# Reshaping a nanobody against a NUDIX domain-containing protein

The target, a NUDIX domain-containing protein from Actinomycetes: MSALQQESCDGDGWAFCAQGHRHWGVFGASGLLVRHRDENAVERILLQHRAAWSHYGGTWGVPGGARRPAETAEQAARREAAEESDLDTTSLPVTGEFVDDHGGWSYTTVVVRAHLAVPVAARGGESVELRWVRADRLHELELHPGFAASWPHLRDRG

The starting nanobody: QVQLVESGGGLVQAGGSLRLSCAASGSISGIIGMGWYRQAPGKQRELVAVITSDGGIYYADSVEGRSTISSDNAKNTVYLQLSSLKPEDTAVYYCNAGQRSPVRRSDYRDYWGQGTQVTVSS

Structure prediction before any mutation:
């Protein structure tokens, strides 16, 4: 198999996995899953509601995007979350991660924990809003397909 | 909007060759790449080959070494040359183009042609 791809300075572009599927992000992609457990042990996660006109518009997922050449998955996840919201990502400790590995391309979800479920505003028009959603009620939302595929593996992590 | 028009399909004997063409028209600025998918009866659509606007090329394992994708940018046309054809290459071949959204850099839209039948007889 041969795939010839010019190196991208910012990591944007199509990548092709070993299963013959096309993905976005020459160096893979990462997203940030922020969890909060309240005093009644109810788990909530922070999800963004994608704008209707975007790819998979109207679905819910984590903030994320293509990794840059020198970034770790954690660095990429935090940077994307900070670009897409007013969330302060620098103080949130990492508690886990899951790699959805397609062979030659992967999506890494980095799990962090927040002490408080403070309202988070969307930045830049790419998302309608960010919302703290009960983890046990995700089935009530239309989820981004990549997040939906990862969630069973993330449910009990961190 | 992007319109894609395929041509070049047909009936060919095993071991033969075909050249598929796909001409793009309409609002074609921002195209990330163009390529070919195929779908045989009862199977899911699969990627065959892609050429990106920056010159990158990808071939699926099933056609690697037997296919060549190329472009004529002056005509906004992409070609897929298939050779050493086998009965298992029989499928409807669809042209695809991805166009980057002007609003979000990671967002894009896919466009599809109507498909052209390739039938490879034993």
């Amino acid at each position: 198999m041969s795939a010839l791809q010019q190196e991208s300075c910012d990591g944007d572009g199509w990548a092709f996995c070993a299963q013959g599927h096309r993905h976005w992000g020459v160096f893979g992609a990462s997203g940030l899953l922020v969890r909060h457990r309240d005093e009644n042990a109810v788990e909530r996660i922070l999800l963004q509601h994608r704008a209707a006109w975007s790819h998979y518009g109207g679905t819910w997922g984590v903030p994320g995007g293509a990794r840059r050449p020198a970034e770790t998955a954690e660095q990429a996840a935090r940077r994307e979350a900070a670009e897409e919201s007013d969330l302060d990502t620098t103080s949130l400790p990492v508690t886990g991660e899951f790699v959805d590995d397609h062979g030659g391309w992967s999506y890494t979800t980095v799990v962090v924990r927040a002490h408080l479920a403070v309202p988070v505003a969307a930045r830049g028009g790419e998302s309608v809003e960010l919302r703290w959603v009960r983890a046990d009620r995700l089935h009530e939302l239309e989820l981004h397909p990549g997040f939906a595929a990862s969630w069973p593996h993330l449910r009990d992590r961190g | 909007q992007v319109q894609l028009v395929e041509s070049g399909g047909g009936l060919v004997q095993a071991g033969g060759s075909l050249r598929l063409s796909c001409a793009a028209s309409g609002s074609i600025s921002g195209i990330i790449g163009m390529g070919w998918y195929r779908q045989a009866p009862g199977k899911q659509r699969e990627l065959v080959a892609v050429i990106t606007s920056d010159g990158g090329i990808y071939y699926a394992d099933s056609v690697e070494g037997r296919s060549t994708i190329s472009s004529d940018n002056a005509k906004n046309t992409v070609y897929l040359q298939l050779s050493s054809l086998k009965p298992e290459d029989t499928a409807v071949y669809y042209c695809n183009a991805g166009q980057r959204s002007p609003v979000r850099r990671s967002d894009y839209r896919d466009y599809w042609g109507q498909g052209t039948q390739v039938t490879v007889s034993s």

The site spans the target's strand residues Trp14, Phe16, Gly20, Arg22 and Trp24 and loop residues Asp12, Gly13, His55 and Glu126, mixing aromatic rings with charges. Numbering runs sequentially along each chain and follows no antibody scheme.

Nothing here is measured at the bench: structures and binding effects all come from a model. In each round, a script mutates the incumbent, the best design so far.

## Asn96 to Asp, Tyr108 to Met

What happens when CDR3 gains an acid and trades a ring for a flexible chain?

Predicted binding is sharply reduced. In the starting binder, Asn96 and Tyr108 both hydrogen-bond to target Arg22, and Tyr108 also lies against target His55. An aspartate might seem a natural partner for arginine, but the model cannot place this variant reliably, so the cause stays open. Neither mutation is kept.

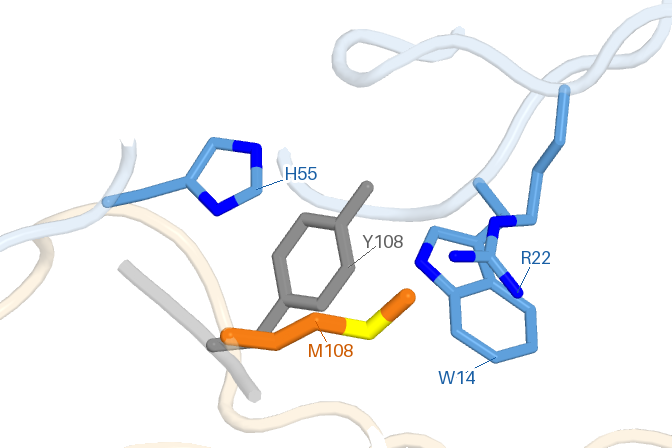
Tyr108 to Met, overlaid on the earlier pose, with the old side chain gray, the new one orange, and target Trp14, Arg22 and His55 blue. Throughout, dashed lines are the polar contacts of just the one model drawn; some don't hold up in repeat predictions, and the text doesn't count them.

## Ile32 to Val, Gly33 to Ala, Thr52 to Ser, Gly56 to Leu

How do these mostly modest changes in CDR1 and CDR2 fare?

The variant is far less likely to bind, by the model, and is dropped. Binder Ile32 rests against target Trp14, Gly33 and Thr52 graze that ring, and Gly56 has no regular partner. Reshaping several neighbors of one tryptophan may spoil the fit, though no dependable structure shows this.

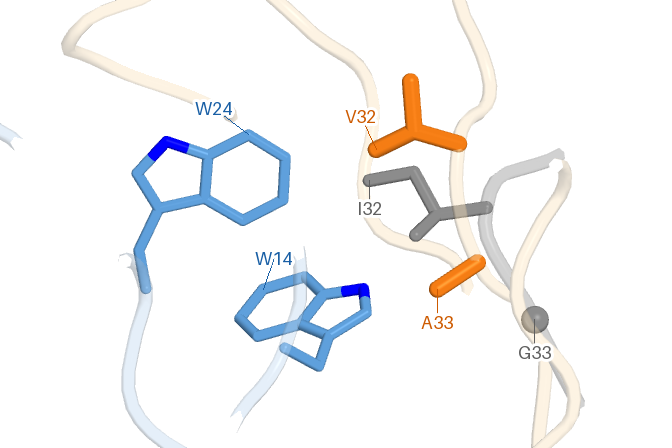
Ile32 to Val and Gly33 to Ala, with target Trp14 and Trp24.

## Ile57 to Phe, Gly98 to Phe

What do new aromatic rings in CDR2 and CDR3 do?

They greatly reduce predicted binding, and the starting design stays. Binder Ile57 makes no lasting contact, while Gly98 just brushes target Trp14. There may be too little room for a ring at 98, but the variant's placement is uncertain and either mutation could be responsible.

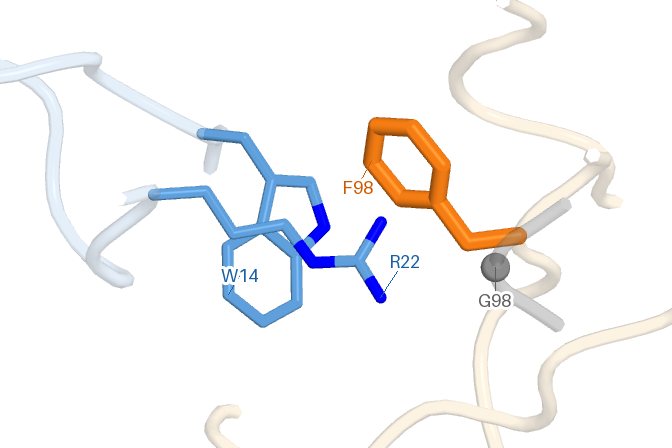
Gly98 to Phe, with target Trp14 and Arg22.

## Tyr108 to Gln, Asp110 to Glu

What comes of an amide and a longer acid in CDR3?

Predicted binding is essentially unchanged, so the incumbent holds. Binder Gln108 gives up the tyrosine's hydrogen bond to target Arg22, but bonds to target Trp14, lies against Trp14 and Trp24, and pairs backbones with His55. Binder Glu110 preserves the salt bridge to target Arg22 and adds a hydrogen bond to His55. Binder Arg100 and Asp107 gain salt bridges to target Asp12 and Arg50, respectively. A busier interface need not be a better one.

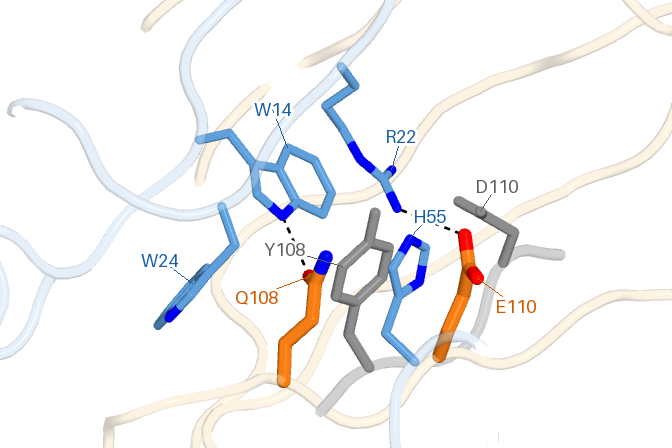
Tyr108 to Gln and Asp110 to Glu, with target Trp14, Arg22, Trp24 and His55.

## Ile57 to Thr, Arg104 to Lys

Does it matter if CDR2 turns more polar and CDR3 swaps one base for another?

Predicted binding is improved, and both mutations carry forward. Binder Arg104 forms salt bridges with target Glu84 and Glu126; lysine pairs with target Glu83 instead, still leaning on Glu126. Either positive charge suits this acidic patch. Binder Tyr108 also gains a backbone hydrogen bond with target His55. Position 57 has no consistent contact before or after, but its share of the gain cannot be separated.

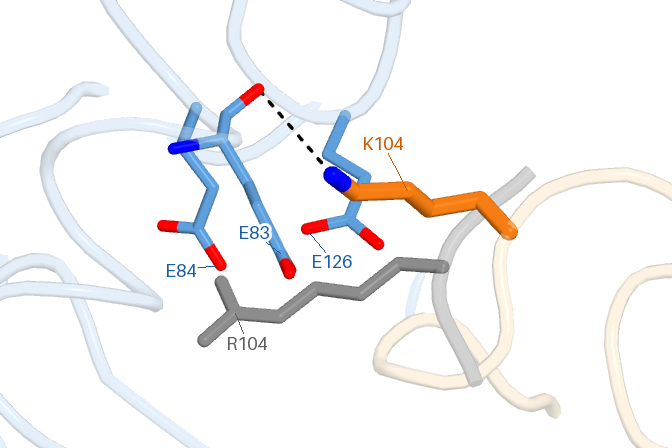
Arg104 to Lys, with the old binder overlaid on the new pose, and target Glu83, Glu84 and Glu126.

## Gly33 to Asp, Asn96 to Met, Lys104 to Gln, Tyr108 to Ile

What follows when an acid in CDR1 accompanies three CDR3 mutations?

Predicted binding falls steeply, and the set is discarded. In the incumbent, Gly33 skims target Trp14, Asn96 bonds to target Arg22, Lys104 pairs with target Glu83, and Tyr108 engages target Trp24 and His55. The mutations remove polar groups from CDR3 and put a charge near a ring. Any of this could hurt, and no reliable structure singles out a cause.

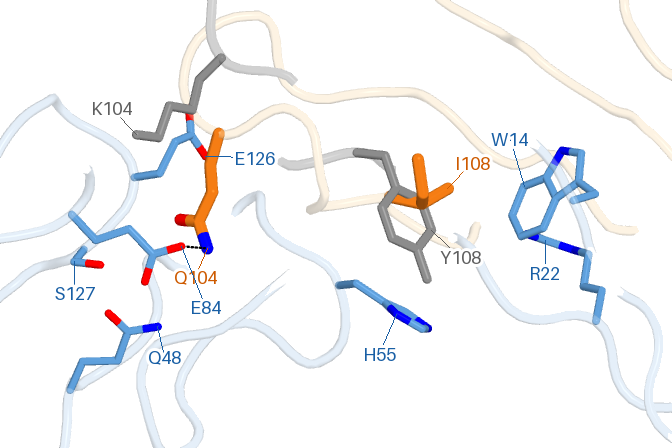
Lys104 to Gln and Tyr108 to Ile, with target residues including Arg22, His55, Glu84 and Glu126.

## Ile32 to Phe, Arg100 to Leu, Tyr108 to Ile, Arg109 to Asn

And if CDR1 gains a ring while CDR3 trades away a ring and two arginines?

By the model, binding becomes much less likely, and the incumbent stays. Its Ile32 fits against target Trp14 and Trp24, Arg100 pairs with target Asp12, Tyr108 meets target Trp24 and His55, and Arg109 bonds to the backbone of target Trp53. Leucine cannot form the salt bridge, and phenylalanine may crowd the tryptophans. Both explanations are inferences, since the variant has no convincing placement.

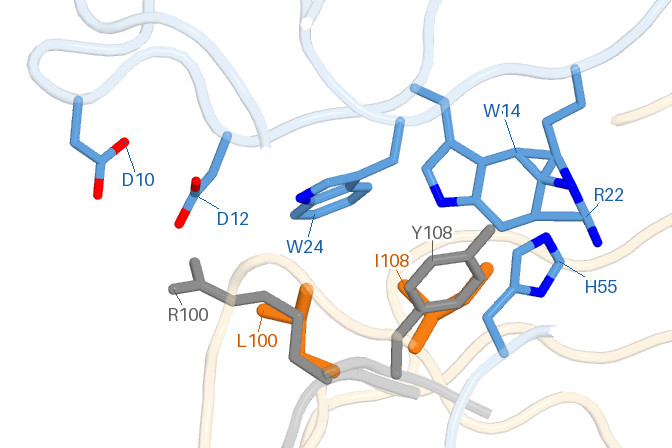
Tyr108 to Ile and Arg100 to Leu, with target residues including Asp12, Trp14, Trp24 and His55.

## Thr52 to Gln, Arg105 to Met, Asp107 to Glu, Tyr108 to Pro

How does a longer CDR2 side chain combine with a reworked CDR3 containing proline?

This design is more likely to bind, by the model, and becomes the incumbent. Binder Arg105 has a salt bridge to target Asp10 but sits near the target's positive Arg68 and Arg79; neutral Met105 only grazes target Glu126. Binder Asp107 lies near that same negative Glu126, whereas Glu107 pairs with target Arg50 and rests on Trp24 and His55.

The binder shifts, with Pro108 against target Trp14 and Trp24, and Gln52 maintaining contact with Trp14. Relief of charge repulsion plausibly helps, though no mutation is tested alone.

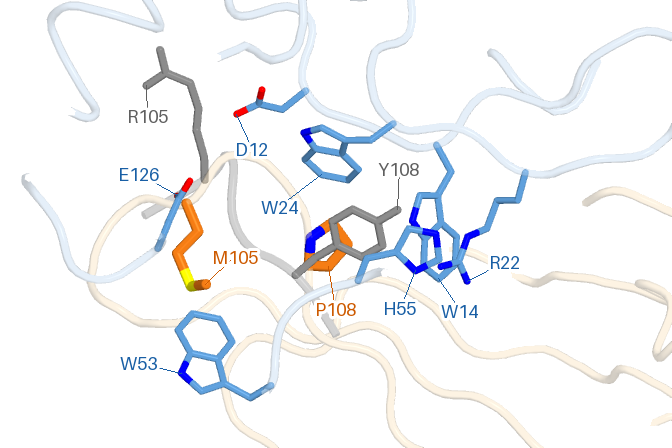
Arg105 to Met and Tyr108 to Pro, with target residues including Asp12, Trp14, Trp24, His55 and Glu126.

## Asp54 to Ser, Gly56 to Asn

What is the effect of two neutral, polar side chains in CDR2?

Predicted binding improves, and both are kept. Neither position holds a steady contact with the target before or after, so their own contacts do not explain the gain. The binder does reposition, and its Gln52 gains a hydrogen bond to the backbone of target Trp14, suggesting an indirect effect through loop shape.

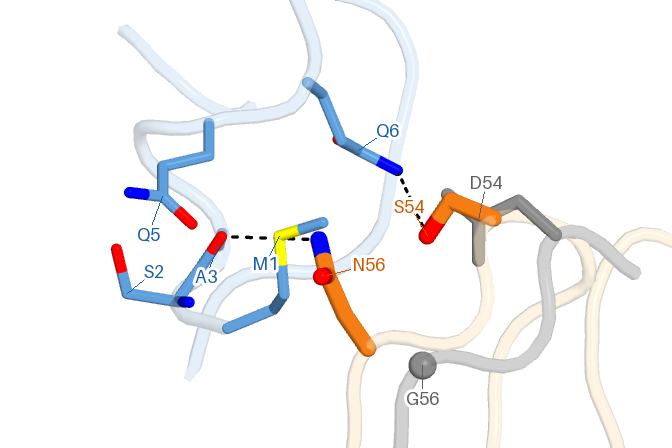
Gly56 to Asn and Asp54 to Ser, with target Met1, Ser2, Ala3, Gln5 and Gln6.

## Asn56 to Gly, Pro108 to His

What if glycine returns to CDR2 and histidine enters CDR3?

Predicted binding is reduced, and the pair is set aside. Binder Pro108 sits against target Trp24; histidine instead hydrogen-bonds to target Trp14 and Arg22. As the binder moves, its Lys104 meets target Glu126 and Glu107 regains a salt bridge to target Arg50, but Arg100 and Glu107 both leave target Trp24. That lost packing may outweigh the new bonds, although reverting position 56 could also contribute.

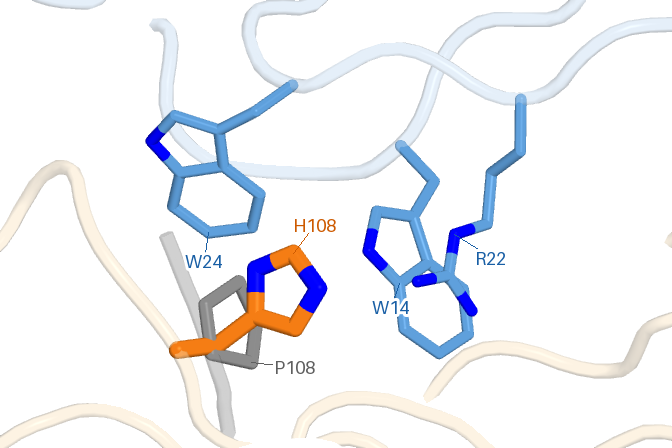
Pro108 to His, with target Trp14, Arg22 and Trp24.

## Asn56 to Ser, Asn96 to Lys

How does the design respond to replacing asparagines in CDR2 and CDR3?

The model finds it far less likely to bind, and both asparagines stay. Binder Asn56 has no fixed partner, but Asn96 hydrogen-bonds to target Arg22. Lysine cannot accept that bond and would bring like charges together, a reasonable explanation that the poorly defined complex cannot confirm.

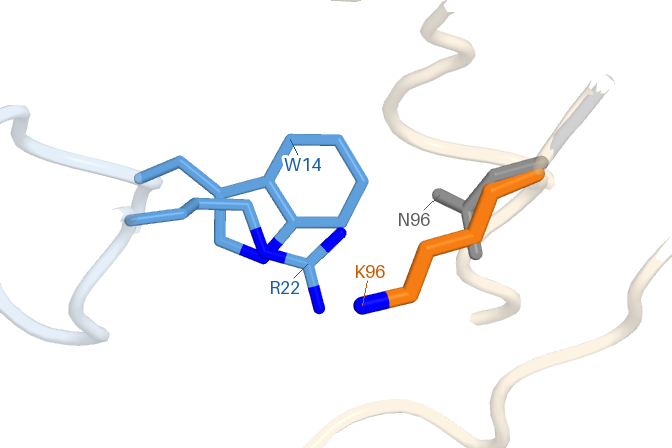
Asn96 to Lys, overlaid on the earlier pose, with target Trp14 and Arg22.

## Gln52 to Val, Asn56 to His

What do a branched side chain and an imidazole bring to CDR2?

They bring a large reduction in predicted binding and are not kept. Binder Gln52 lies along target Trp14 and bonds to its backbone, a bond valine's side chain cannot make. That loss is a plausible cause, but the variant cannot be placed with confidence, and histidine at the otherwise unengaged position 56 may matter too.

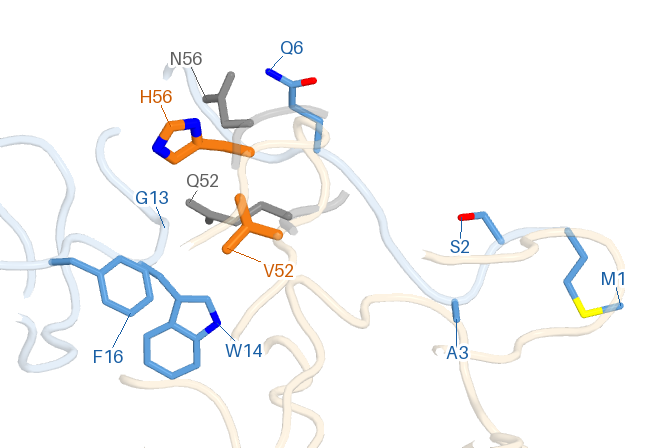
Gln52 to Val and Asn56 to His, with target residues including Gln6, Gly13, Trp14 and Phe16.

## Gly98 to Ala, Glu107 to Asp

What happens when one CDR3 residue gains a carbon and another loses one?

Predicted binding drops heavily, leaving the incumbent in place. Binder Gly98 lightly touches target Trp14, and Glu107 stretches along target Trp24 and His55. Alanine may crowd, or aspartate may fall short; no trustworthy structure decides. Earlier incumbents carry Asp107, so any penalty from it probably depends on the surrounding loop.

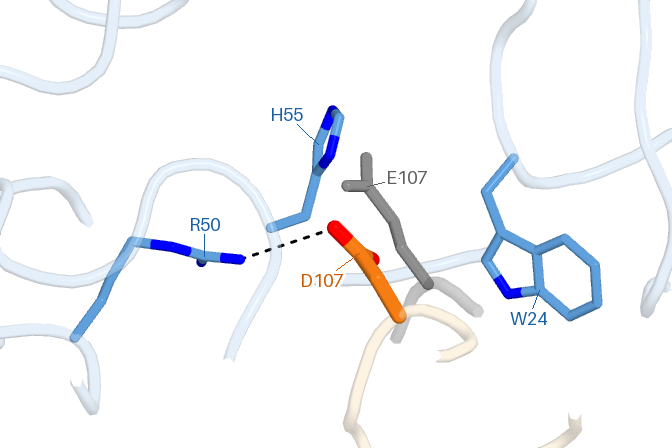
Glu107 to Asp, with target Trp24, Arg50 and His55.

## Tyr58 to Glu, Pro108 to Met

How do an acid in CDR2 and a methionine in CDR3 play out?

The variant is much less likely to bind, by the model, and is dropped. Binder Tyr58 rests on target Phe16, and Pro108 on target Trp24. Glutamate is a poor substitute for aromatic packing, and methionine releases proline's constraint on the backbone. With the complex unresolved, either could explain the loss.

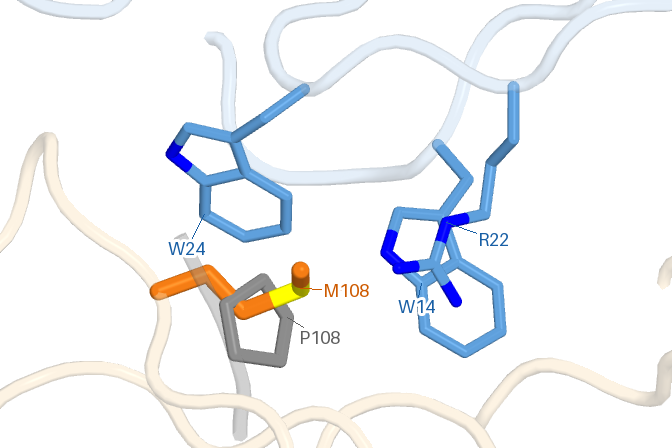
Pro108 to Met, with target Trp14, Arg22 and Trp24.

## Val50 to Asp, Glu107 to Asp

What results from placing aspartates in both CDR2 and CDR3?

Predicted binding is greatly reduced, and neither is retained. Binder Val50 nestles against target Trp14 and Phe16, where burying a charge would probably be costly. Shortening Glu107 may also weaken its packing with target Trp24 and His55. The model settles on no clear arrangement, and the two effects remain entangled.

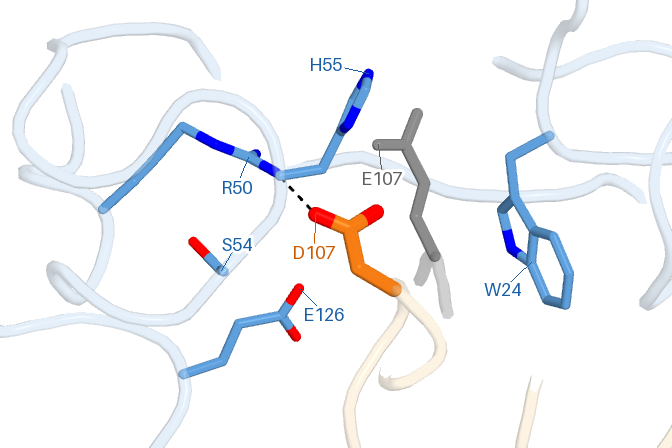
Glu107 to Asp, with target Trp24, Arg50, Ser54, His55 and Glu126.

## Which design comes out ahead?

The best design is the incumbent from round nine: QVQLVESGGGLVQAGGSLRLSCAASGSISGIIGMGWYRQAPGKQRELVAVIQSSGNTYYADSVEGRSTISSDNAKNTVYLQLSSLKPEDTAVYYCNAGQRSPVKMSEPRDYWGQGTQVTVSS

It carries Thr52 to Gln, Asp54 to Ser, Gly56 to Asn, Ile57 to Thr, Arg104 to Lys, Arg105 to Met, Asp107 to Glu and Tyr108 to Pro. Predicted binding is greatly improved over the start, with moderate confidence in the modelled interface.

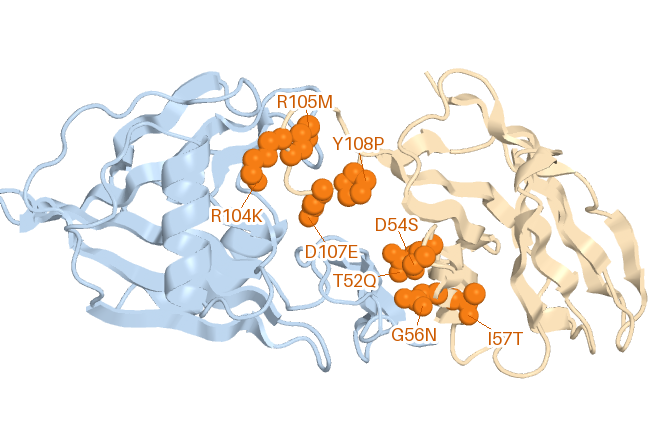
The final complex, with the target pale blue, the binder pale orange, and side chains that differ from the start as orange spheres.

## What does this target want from a binder?

The predictions favor close packing over the target's aromatic residues. Hydrophobic binder residues Leu47, Val50 and Tyr58 cover target Phe16, while Ile32 and Val50 meet target Trp14, whose backbone bonds to the amide of binder Gln52. Target Trp24 is met by binder Ile32, compact Pro108, and the long side chains of Arg100 and Glu107, the last also reaching target His55.

Around these rings, the predictions favor matched polar partners: an amide at binder 96 and an acid at 110 for target Arg22, and arginine at binder 100 for target Asp12. The favored binder also has neutral Met105 against target Glu126, and neutral polar residues at 54, 56 and 57 that may act indirectly.

The predictions disfavor variants that replace binder Asn96, enlarge Gly33 or Gly98, put acids at 50 or 58, or trade packing on target Trp24 for extra hydrogen bonds. Because every round combines mutations, these preferences are inferred from groups of changes.